Biochemist: The target is the cerebellin-1-like protein from Biomphalaria.

Target sequence: MWTVGLFCLLFCSLSATTAQEECVDESAVISSVGITNIRVVQQGQILKYQKINANLGNGYDSNTGIFTAPRAGVYTVYLNGRSQKDKELYMALYLNNNKQRIMTIFTSVNNKHGRTNNSATLKLNKGDRLYVKAERDSYLWAEEDNTFNSMTIQRVAFS

Starting minibinder: DEYVERQAEIAVNLMSQVWKASGNPKVLMLFYQSIMRSVFGSLEKEEREEFMELFQKMMEEAMKQ

Predicted complex (target, then binder):
Amino acid sequence: MWTVGLFCLLFCSLSATTAQEECVDESAVISSVGITNIRVVQQGQILKYQKINANLGNGYDSNTGIFTAPRAGVYTVYLNGRSQKDKELYMALYLNNNKQRIMTIFTSVNNKHGRTNNSATLKLNKGDRLYVKAERDSYLWAEEDNTFNSMTIQRVAFS
Amino acid sequence: DEYVERQAEIAVNLMSQVWKASGNPKVLMLFYQSIMRSVFGSLEKEEREEFMELFQKMMEEAMKQ
């Protein structure tokens, strides 16, 4: 039985915020965060996603820009980035104190705002830290009412 | 459009992982809403219909295991 099309139609038409407030699972871990007012992140700086759209499980701390896994499990991380016109954006996802980057997003285009995305799936232990750093000075396009630069972290397997 | 297609590929991959891991409709709805918020924030308004058509087609194929 194919219900995917029905899910998409129903959820798109039910994008009103009230339905979202009542769907809570105690074990759910979702952090959906964005940037609305930061325009430049210097090389080596951790991106602090200050707009909290969802933070079930309270893993994301917007003051530090660090997600701390509240439960062990398999997590997905979904990054979206949008640059200022004619400007570069180059960022990477890191785990704990590891020097090796998990994934990157990069754009450097002319005459328009660049768009870049990536996703990763990884196993985390409770207390593991995820964060995004600028690999070079990065120039973000941000609007108060839109989150072009976003990070979504979801725990997709419960063991 | 290549960018829109990539967003659909990522969204399908993310949604497929949660679908395999959970039979709980509330969890599925939360993940769907979070994924769609991220995608629609990254797309122009005129790109959303193309995305939904691609997402639906690819998701149906992914669920034909």

Structural biologist: All structures and outcomes here are computed, not measured, so real binding may differ.

Biochemist: The binder's L30, in helix 2, rests against the target's L56. Does L30Q sacrifice predicted binding strength?

Structural biologist: Yes, strength is sacrificed. Glutamine only grazes the target's C23, A28, I30 and L56, the binder shifts, and its F31 loses the target's I30. A polar amide probably suits this greasy patch less than leucine does.

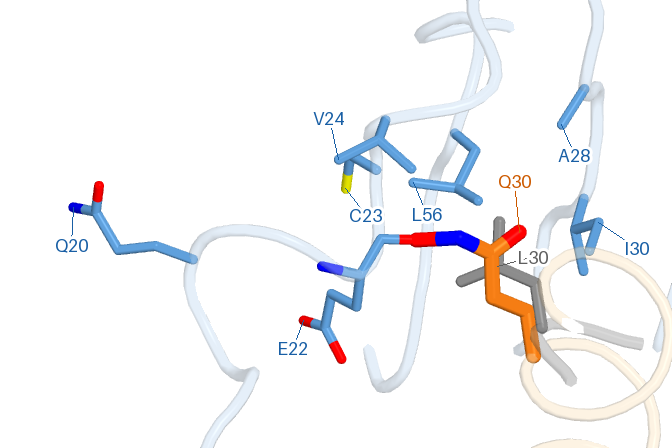
L30Q near the target's A28, I30 and L56, with the old side chain gray, the new one orange and target residues blue. These views use one predicted model apiece and draw its polar contacts as dashes; the text goes by what most predictions agree on, which may be fewer bonds.

Biochemist: The binder's Q56, in helix 3, has no lasting contact with the target. Is Q56E expected to hurt or help binding?

Structural biologist: It hurts. The glutamate makes no lasting contact either, so the interface doesn't explain the loss.

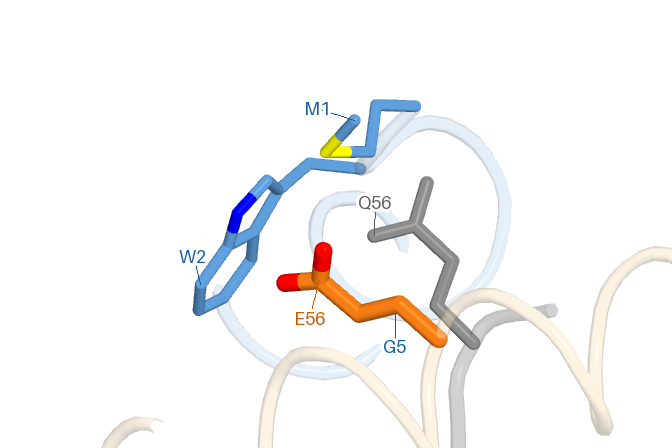
Q56E with the target's M1, W2 and G5.

Biochemist: In helix 1, the binder's R6 hydrogen-bonds to the target's N117. What does R6M do to predicted affinity?

Structural biologist: It lowers it. Methionine just brushes N117, and the binder's S38 switches its hydrogen bond from the target's T152 to N80. The likely cost is the bond to N117, which methionine's side chain cannot replace.

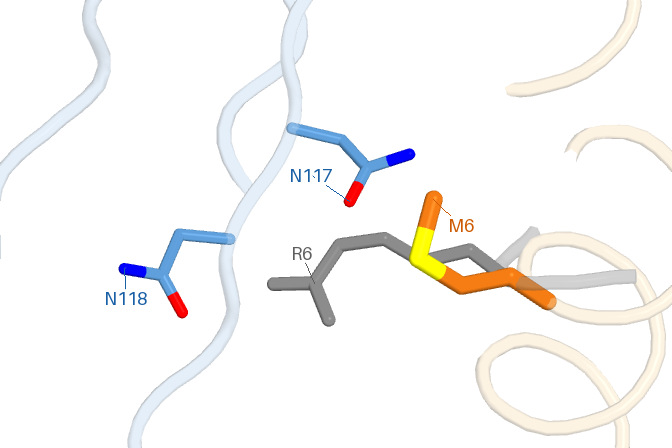
R6M beside the target's N117 and N118.

Biochemist: Next, L30E comes with G41Y. In helix 2, the leucine leans on the target's L56, and the glycine skims its N146, T147 and F148. Does the pair strengthen or weaken the modelled complex?

Structural biologist: It weakens it. The binder moves, with tyrosine lying against N146 and T147 and glutamate hardly reaching the target's I30 and L56. Charge beside a hydrophobic patch may be the problem, though the two effects can't be separated.

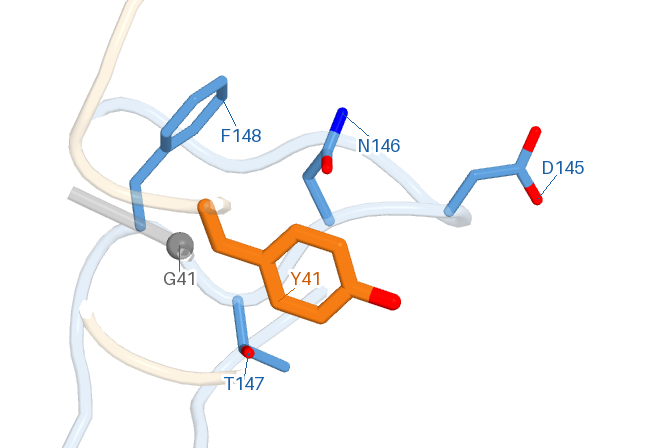
G41Y by the target's N146, T147 and F148.

Biochemist: Take L14I, V27Y and F40L. The binder's L14, in helix 1, sits on the target's T76 and Y78, while V27 and F40, in helix 2, hold no contact. Is this variant predicted to bind more tightly than the parent?

Structural biologist: No, less tightly. Tyrosine hydrogen-bonds to the target's D25 and S27, and contacts appear elsewhere with its N118, Q154 and V156. However, isoleucine keeps only T76, and L40 stays off the target. Losing the contact with Y78 might outweigh the gains.

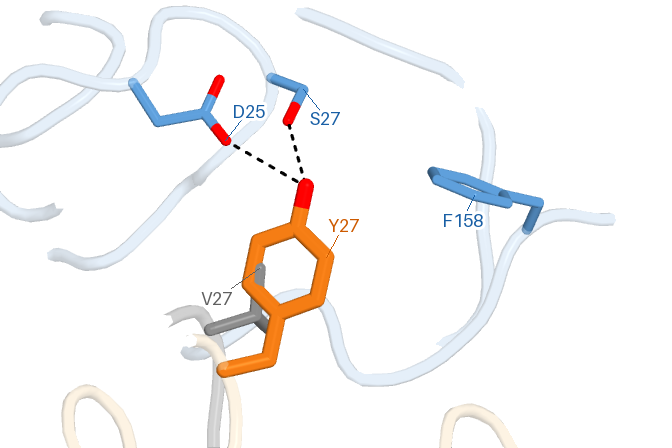
V27Y with the target's D25, S27 and F158.

Biochemist: The binder's Q17, in helix 1, lies against the target's T121 and hydrogen-bonds to it. After Q17R, does predicted binding go down?

Structural biologist: Yes, sharply, and the binder can no longer be placed reliably. Perhaps arginine is too long, or its charge unwelcome, where a neutral amide fits.

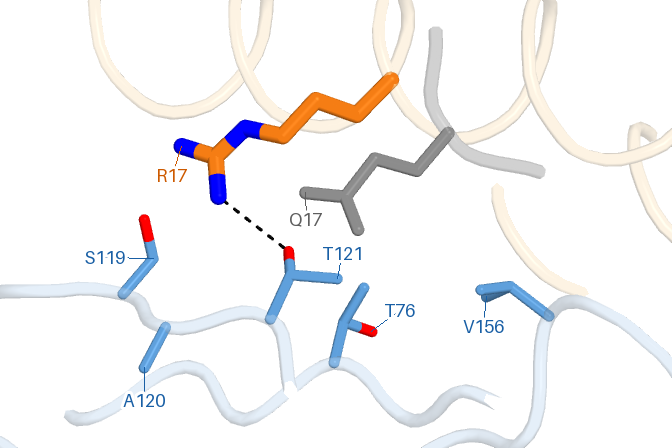
Q17R near the target's S119, A120 and T121.

Biochemist: Now F31L, Y32F and S38N, all in helix 2. F31 covers the target's I30, Q154 and R155, Y32 has no regular partner, and S38 touches Y78 and hydrogen-bonds to T152. Do they sacrifice computed binding strength?

Structural biologist: Yes. The binder repositions, leucine retains only I30, and F32 remains unengaged. Asparagine turns to the target's T147 and S150, while the binder's V39 leaves Y78. Thinner packing over the target's strands is a plausible cause, but no single mutation can be blamed.

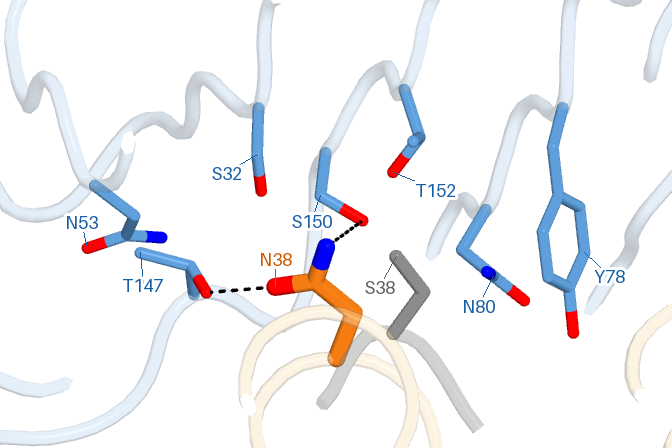
S38N among the target's Y78, T147, S150 and T152.

Biochemist: Do V18T, L30V and Q33L hurt or help predicted binding? The binder's V18, in helix 1, grazes the target's V156, L30 meets its L56, and Q33, in helix 2, has no stable contact.

Structural biologist: They hurt badly, leaving no dependable binding arrangement. Threonine adds polarity near a valine, and valine shortens the reach toward L56, but these are only possible explanations.

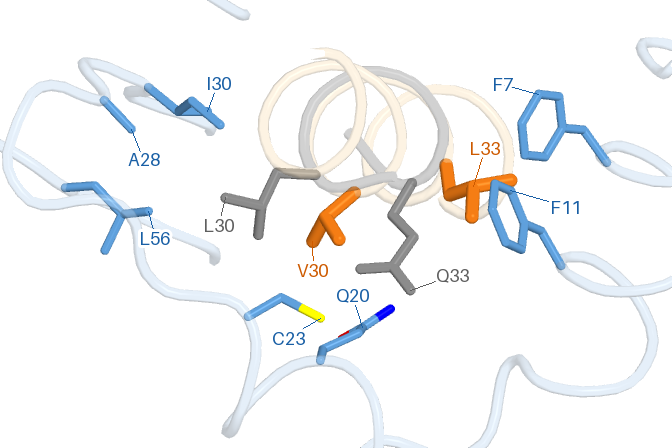
L30V and Q33L overlaid on the parent's pose, with the target's A28, I30 and L56.

Biochemist: The binder's R6 bonds to the target's N117, L30 touches its L56, and F31 spans its I30, Q154 and R155. What do R6E, L30D and F31M do to expected affinity?

Structural biologist: They lower it greatly, and the binder's placement becomes uncertain. Reversing one charge and putting another against a hydrophobic patch could both contribute, as could losing the aromatic ring.

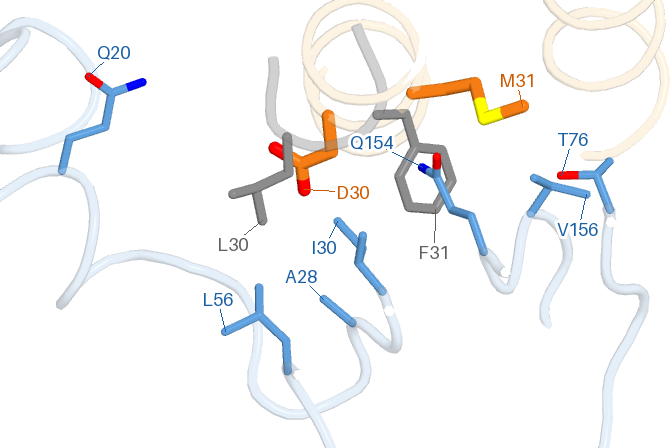
F31M and L30D near the target's I30, L56 and Q154.

Biochemist: The binder's Q7, in helix 1, hydrogen-bonds to the target's Y78, N80 and N117, and L30 rests on its L56. Does Q7Y with L30F strengthen or weaken the predicted complex?

Structural biologist: It weakens it severely, with no trustworthy structure for the complex. Glutamine's amide both donates and accepts hydrogen bonds, and a bulky tyrosine probably can't reproduce that network. The phenylalanine may also be crowded.

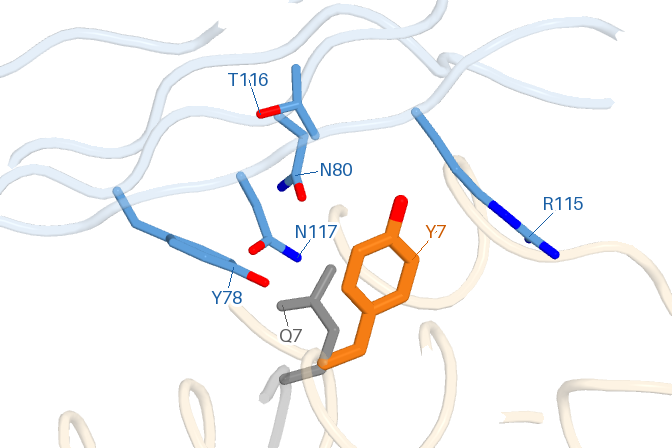
Q7Y among the target's Y78, N80 and N117.

Biochemist: In helix 3, the binder's E47 forms a salt bridge with the target's R115, and M52 has no persistent contact. Is the E47A and M52N variant expected to bind more tightly than the parent?

Structural biologist: No, far less tightly, and it finds no convincing position. Alanine cannot form the salt bridge, and asparagine tends to destabilize helices, so either could be responsible.

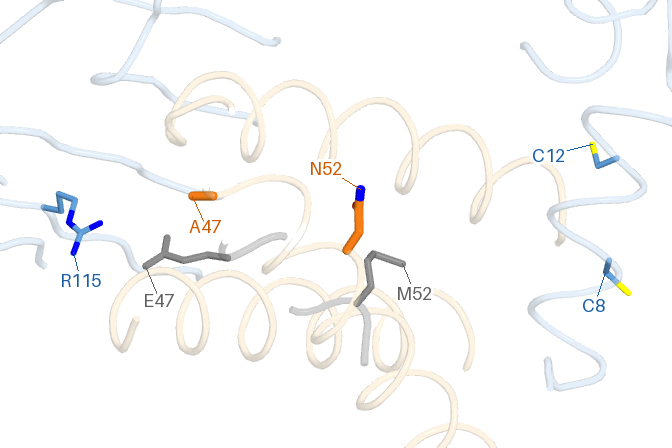
E47A and M52N with the target's C8, C12 and R115.

Biochemist: Now L14I and V27Y are combined with Q56E. The binder's L14 sits on the target's T76 and Y78, and neither V27 nor Q56 engages the target. Does predicted binding go down?

Structural biologist: No, it goes up, and this variant becomes the parent. Isoleucine holds both T76 and Y78, tyrosine hydrogen-bonds to the target's S27 and lies against A28 and F158, and E56 stays unengaged. The binder's Y3, V18 and S34 also pick up the target's T116, V156 and Q154, respectively.

Extending the interface while keeping Y78 covered may be the advantage. Yet Q56E lost alone, and the other two lost with F40L, so the credit belongs to the combination.

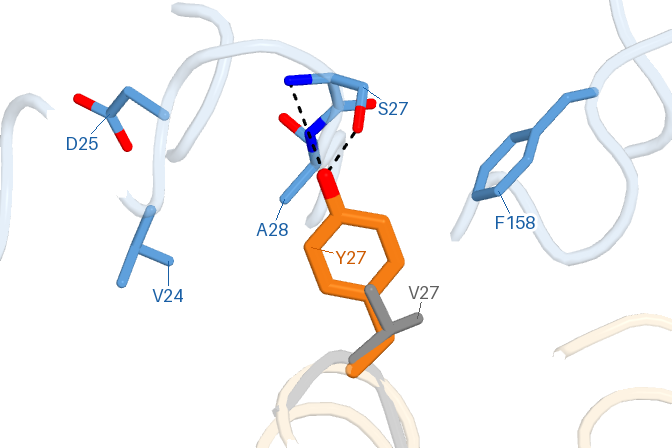
V27Y against the target's S27, A28 and F158.

Biochemist: In the new parent's helix 2, V39 presses on the target's Y78, and G41 skims its T147 and F148. Do V39Y and G41S sacrifice predicted binding strength?

Structural biologist: Yes, a great deal, and no reliable docking emerges. Both add bulk, and I suspect there is too little room for a second ring beside Y78.

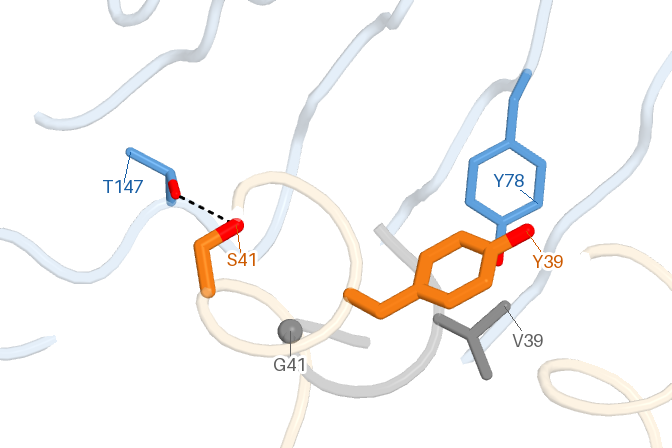
G41S and V39Y with the target's Y78 and T147.

Biochemist: Early in helix 1, the binder's Y3 lies against the target's R115 and T116. Does Y3G hurt or help modelled binding?

Structural biologist: It hurts greatly. Glycine scarcely reaches R115, and the binder resettles. Despite some new contacts, its D1 loses a salt bridge to R115, and R6 and Q7 lose hydrogen bonds to the target's N117 and Y78, respectively. The ring probably anchors this end of the helix, which glycine may also loosen.

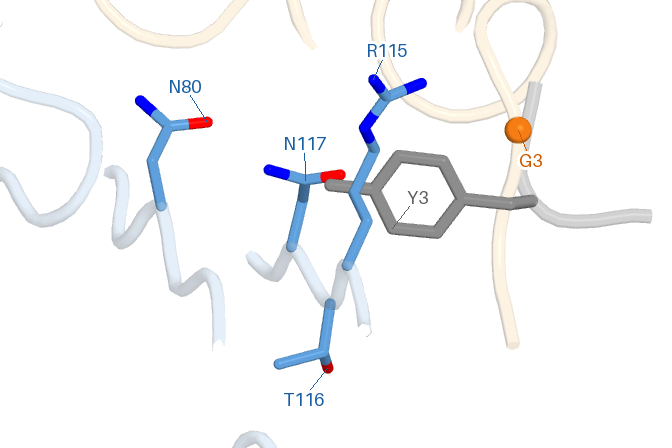
Y3G beside the target's R115, T116 and N117.

Biochemist: Back at the binder's V39, which presses on the target's Y78, what does V39A do to predicted affinity?

Structural biologist: It raises it, so V39A is carried forward. Alanine touches Y78 only lightly, and the binder shifts, with its S38 gaining a backbone hydrogen bond to the target's N80. Its Y27 gives up the target's F158, and its I35 eases off Q154. A smaller, helix-favoring residue may let helix 2 seat better, which would fit the loss in the variant carrying V39Y.

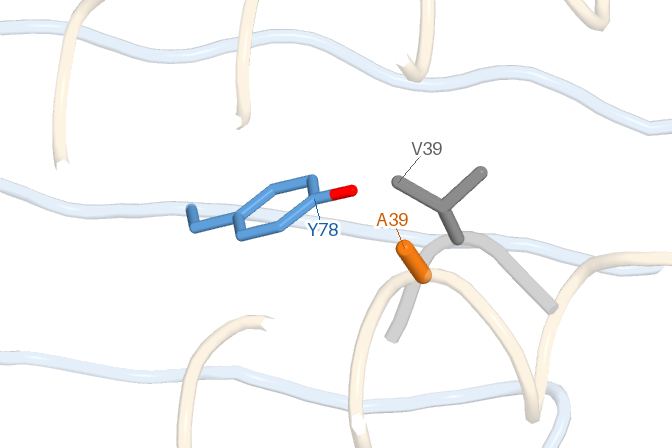
V39A next to the target's Y78.

Biochemist: The binder's I35, in helix 2, now just brushes the target's Y78 and Q154, and E56 has no fixed partner. Do I35R and E56I strengthen or weaken the computed complex?

Structural biologist: They weaken it greatly, and the binding mode is left unresolved. A long, charged arginine may not fit between helix and target, though E56I could share the blame.

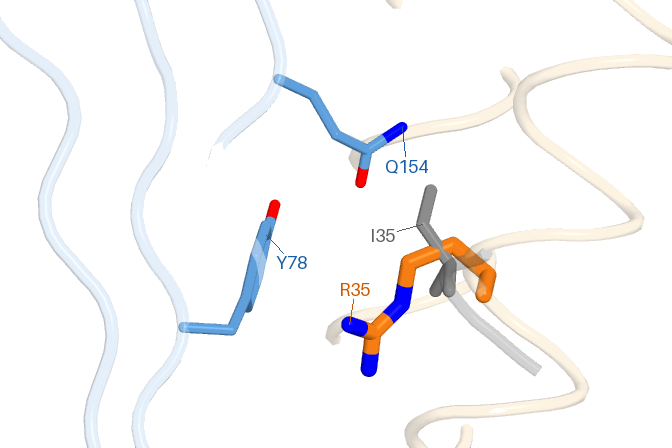
I35R with the target's Y78 and Q154.

Biochemist: The binder's S42, at the end of helix 2, touches and hydrogen-bonds to the target's N80 and makes a backbone bond to its R82. E60, in helix 3, holds no contact. With S42H and E60D, is predicted binding tighter than the parent's?

Structural biologist: No, it is much looser. Histidine lies against the target's N80 and F148 and hydrogen-bonds with F148, S150 and R115, while aspartate reaches its W2 and T3. But the binder is displaced, and its S38 loses the backbone bond to N80. The larger ring may force a poorer overall fit despite the new contacts.

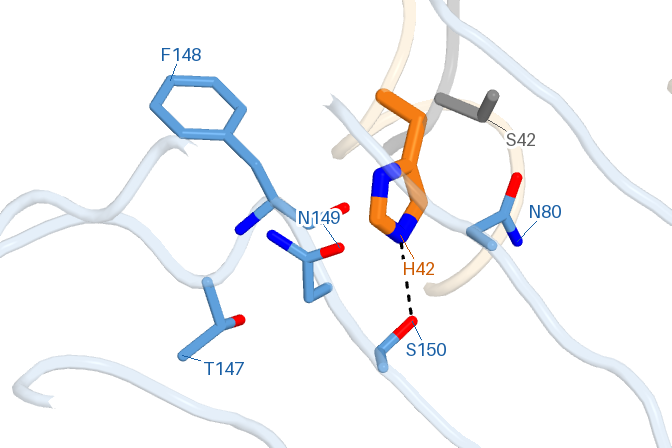
S42H among the target's N80, F148 and S150.

Biochemist: Consider F40L with S42A. The binder's F40 stays off the target, while S42 bonds to the target's N80 and R82. Does expected binding go down?

Structural biologist: No, it rises, and both mutations join the parent. Alanine rests on N80 without serine's hydrogen bonds, and L40 remains out of contact. As the binder adjusts, its A39 settles onto the target's Y78, and its R6 gains a bond to the backbone of N117. A compact residue at 42 may allow a snugger fit, although neither mutation appears alone.

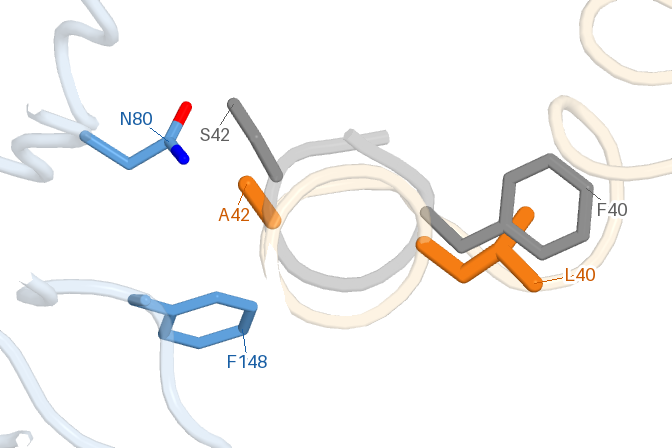
S42A and F40L with the target's N80 and F148.

Biochemist: The binder's S22, in a loop, has no lasting contact, F31 covers the target's I30 and Q154, and R37, in helix 2, leans on its N53. Do S22T, F31V and R37P sacrifice predicted binding strength?

Structural biologist: No, strength is roughly preserved, and the parent stays. Threonine meets the target's F158, valine keeps only Q154, and proline leaves N53. The binder shifts, its Y27 gaining the target's R155 and F158 while its S38 loses Y78. Gains and losses may cancel, though it is surprising that the helix tolerates proline.

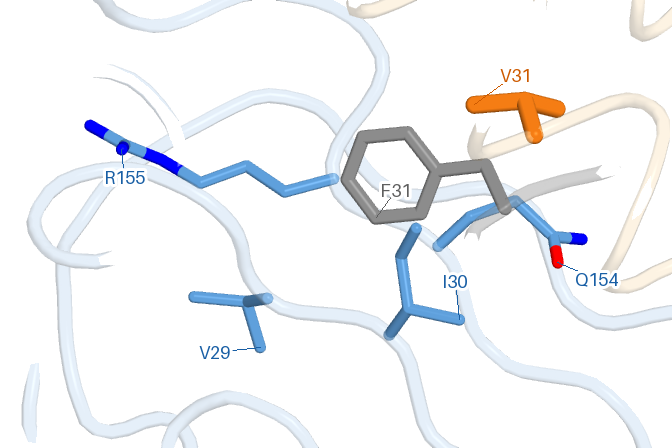
F31V near the target's I30, Q154 and R155.

Biochemist: Which design comes out best overall?

Structural biologist: The one carrying L14I, V27Y, V39A, F40L, S42A and Q56E. It is predicted to bind far better than the starting design, with a confidently modelled interface.

Its sequence: DEYVERQAEIAVNIMSQVWKASGNPKYLMLFYQSIMRSALGALEKEEREEFMELFEKMMEEAMKQ

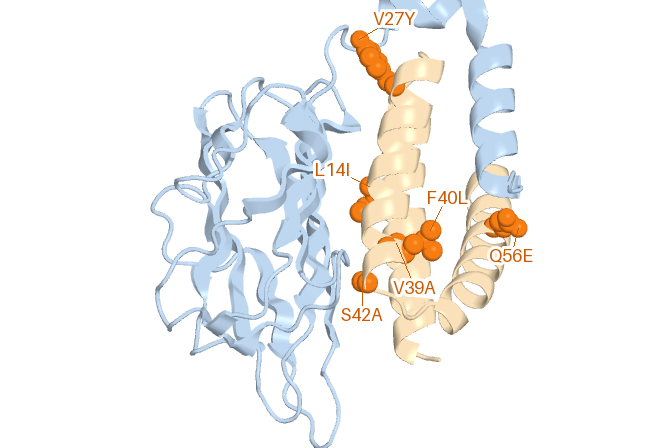
The whole final complex, with the target pale blue, the binder pale orange and the side chains that differ from the start as orange spheres.

Biochemist: What does this target want from a binder?

Structural biologist: The predictions favor a close fit over the target's strands around Y78, N80 and N117. On binder helix 1, that means an aromatic ring at 3 against the target's R115, and hydrogen-bonding side chains at 6, 7 and 17 for its N117, Y78, N80 and T121. Aliphatic residues at 10, 14 and 18 cover its Y78, T76 and V156.

On helix 2, they favor small residues at 38, 39 and 42, facing the target's Y78 and N80, and tyrosine at 27 reaching its E26 and A28, though the evidence at 27, 38 and 42 comes from combinations. Leucine at 30 is worth keeping, since every variant replacing it fares worse, while F31 and R37 seem more negotiable. The binder's acidic D1, E44 and E47 pair with the target's R115 and R82.

The predictions argue against stripping the ring from 3, putting arginine at 17 or making 30 polar, and, less certainly, against bulky replacements at 7, 35, 39 and 42. Added contacts help only when the whole binder still sits well.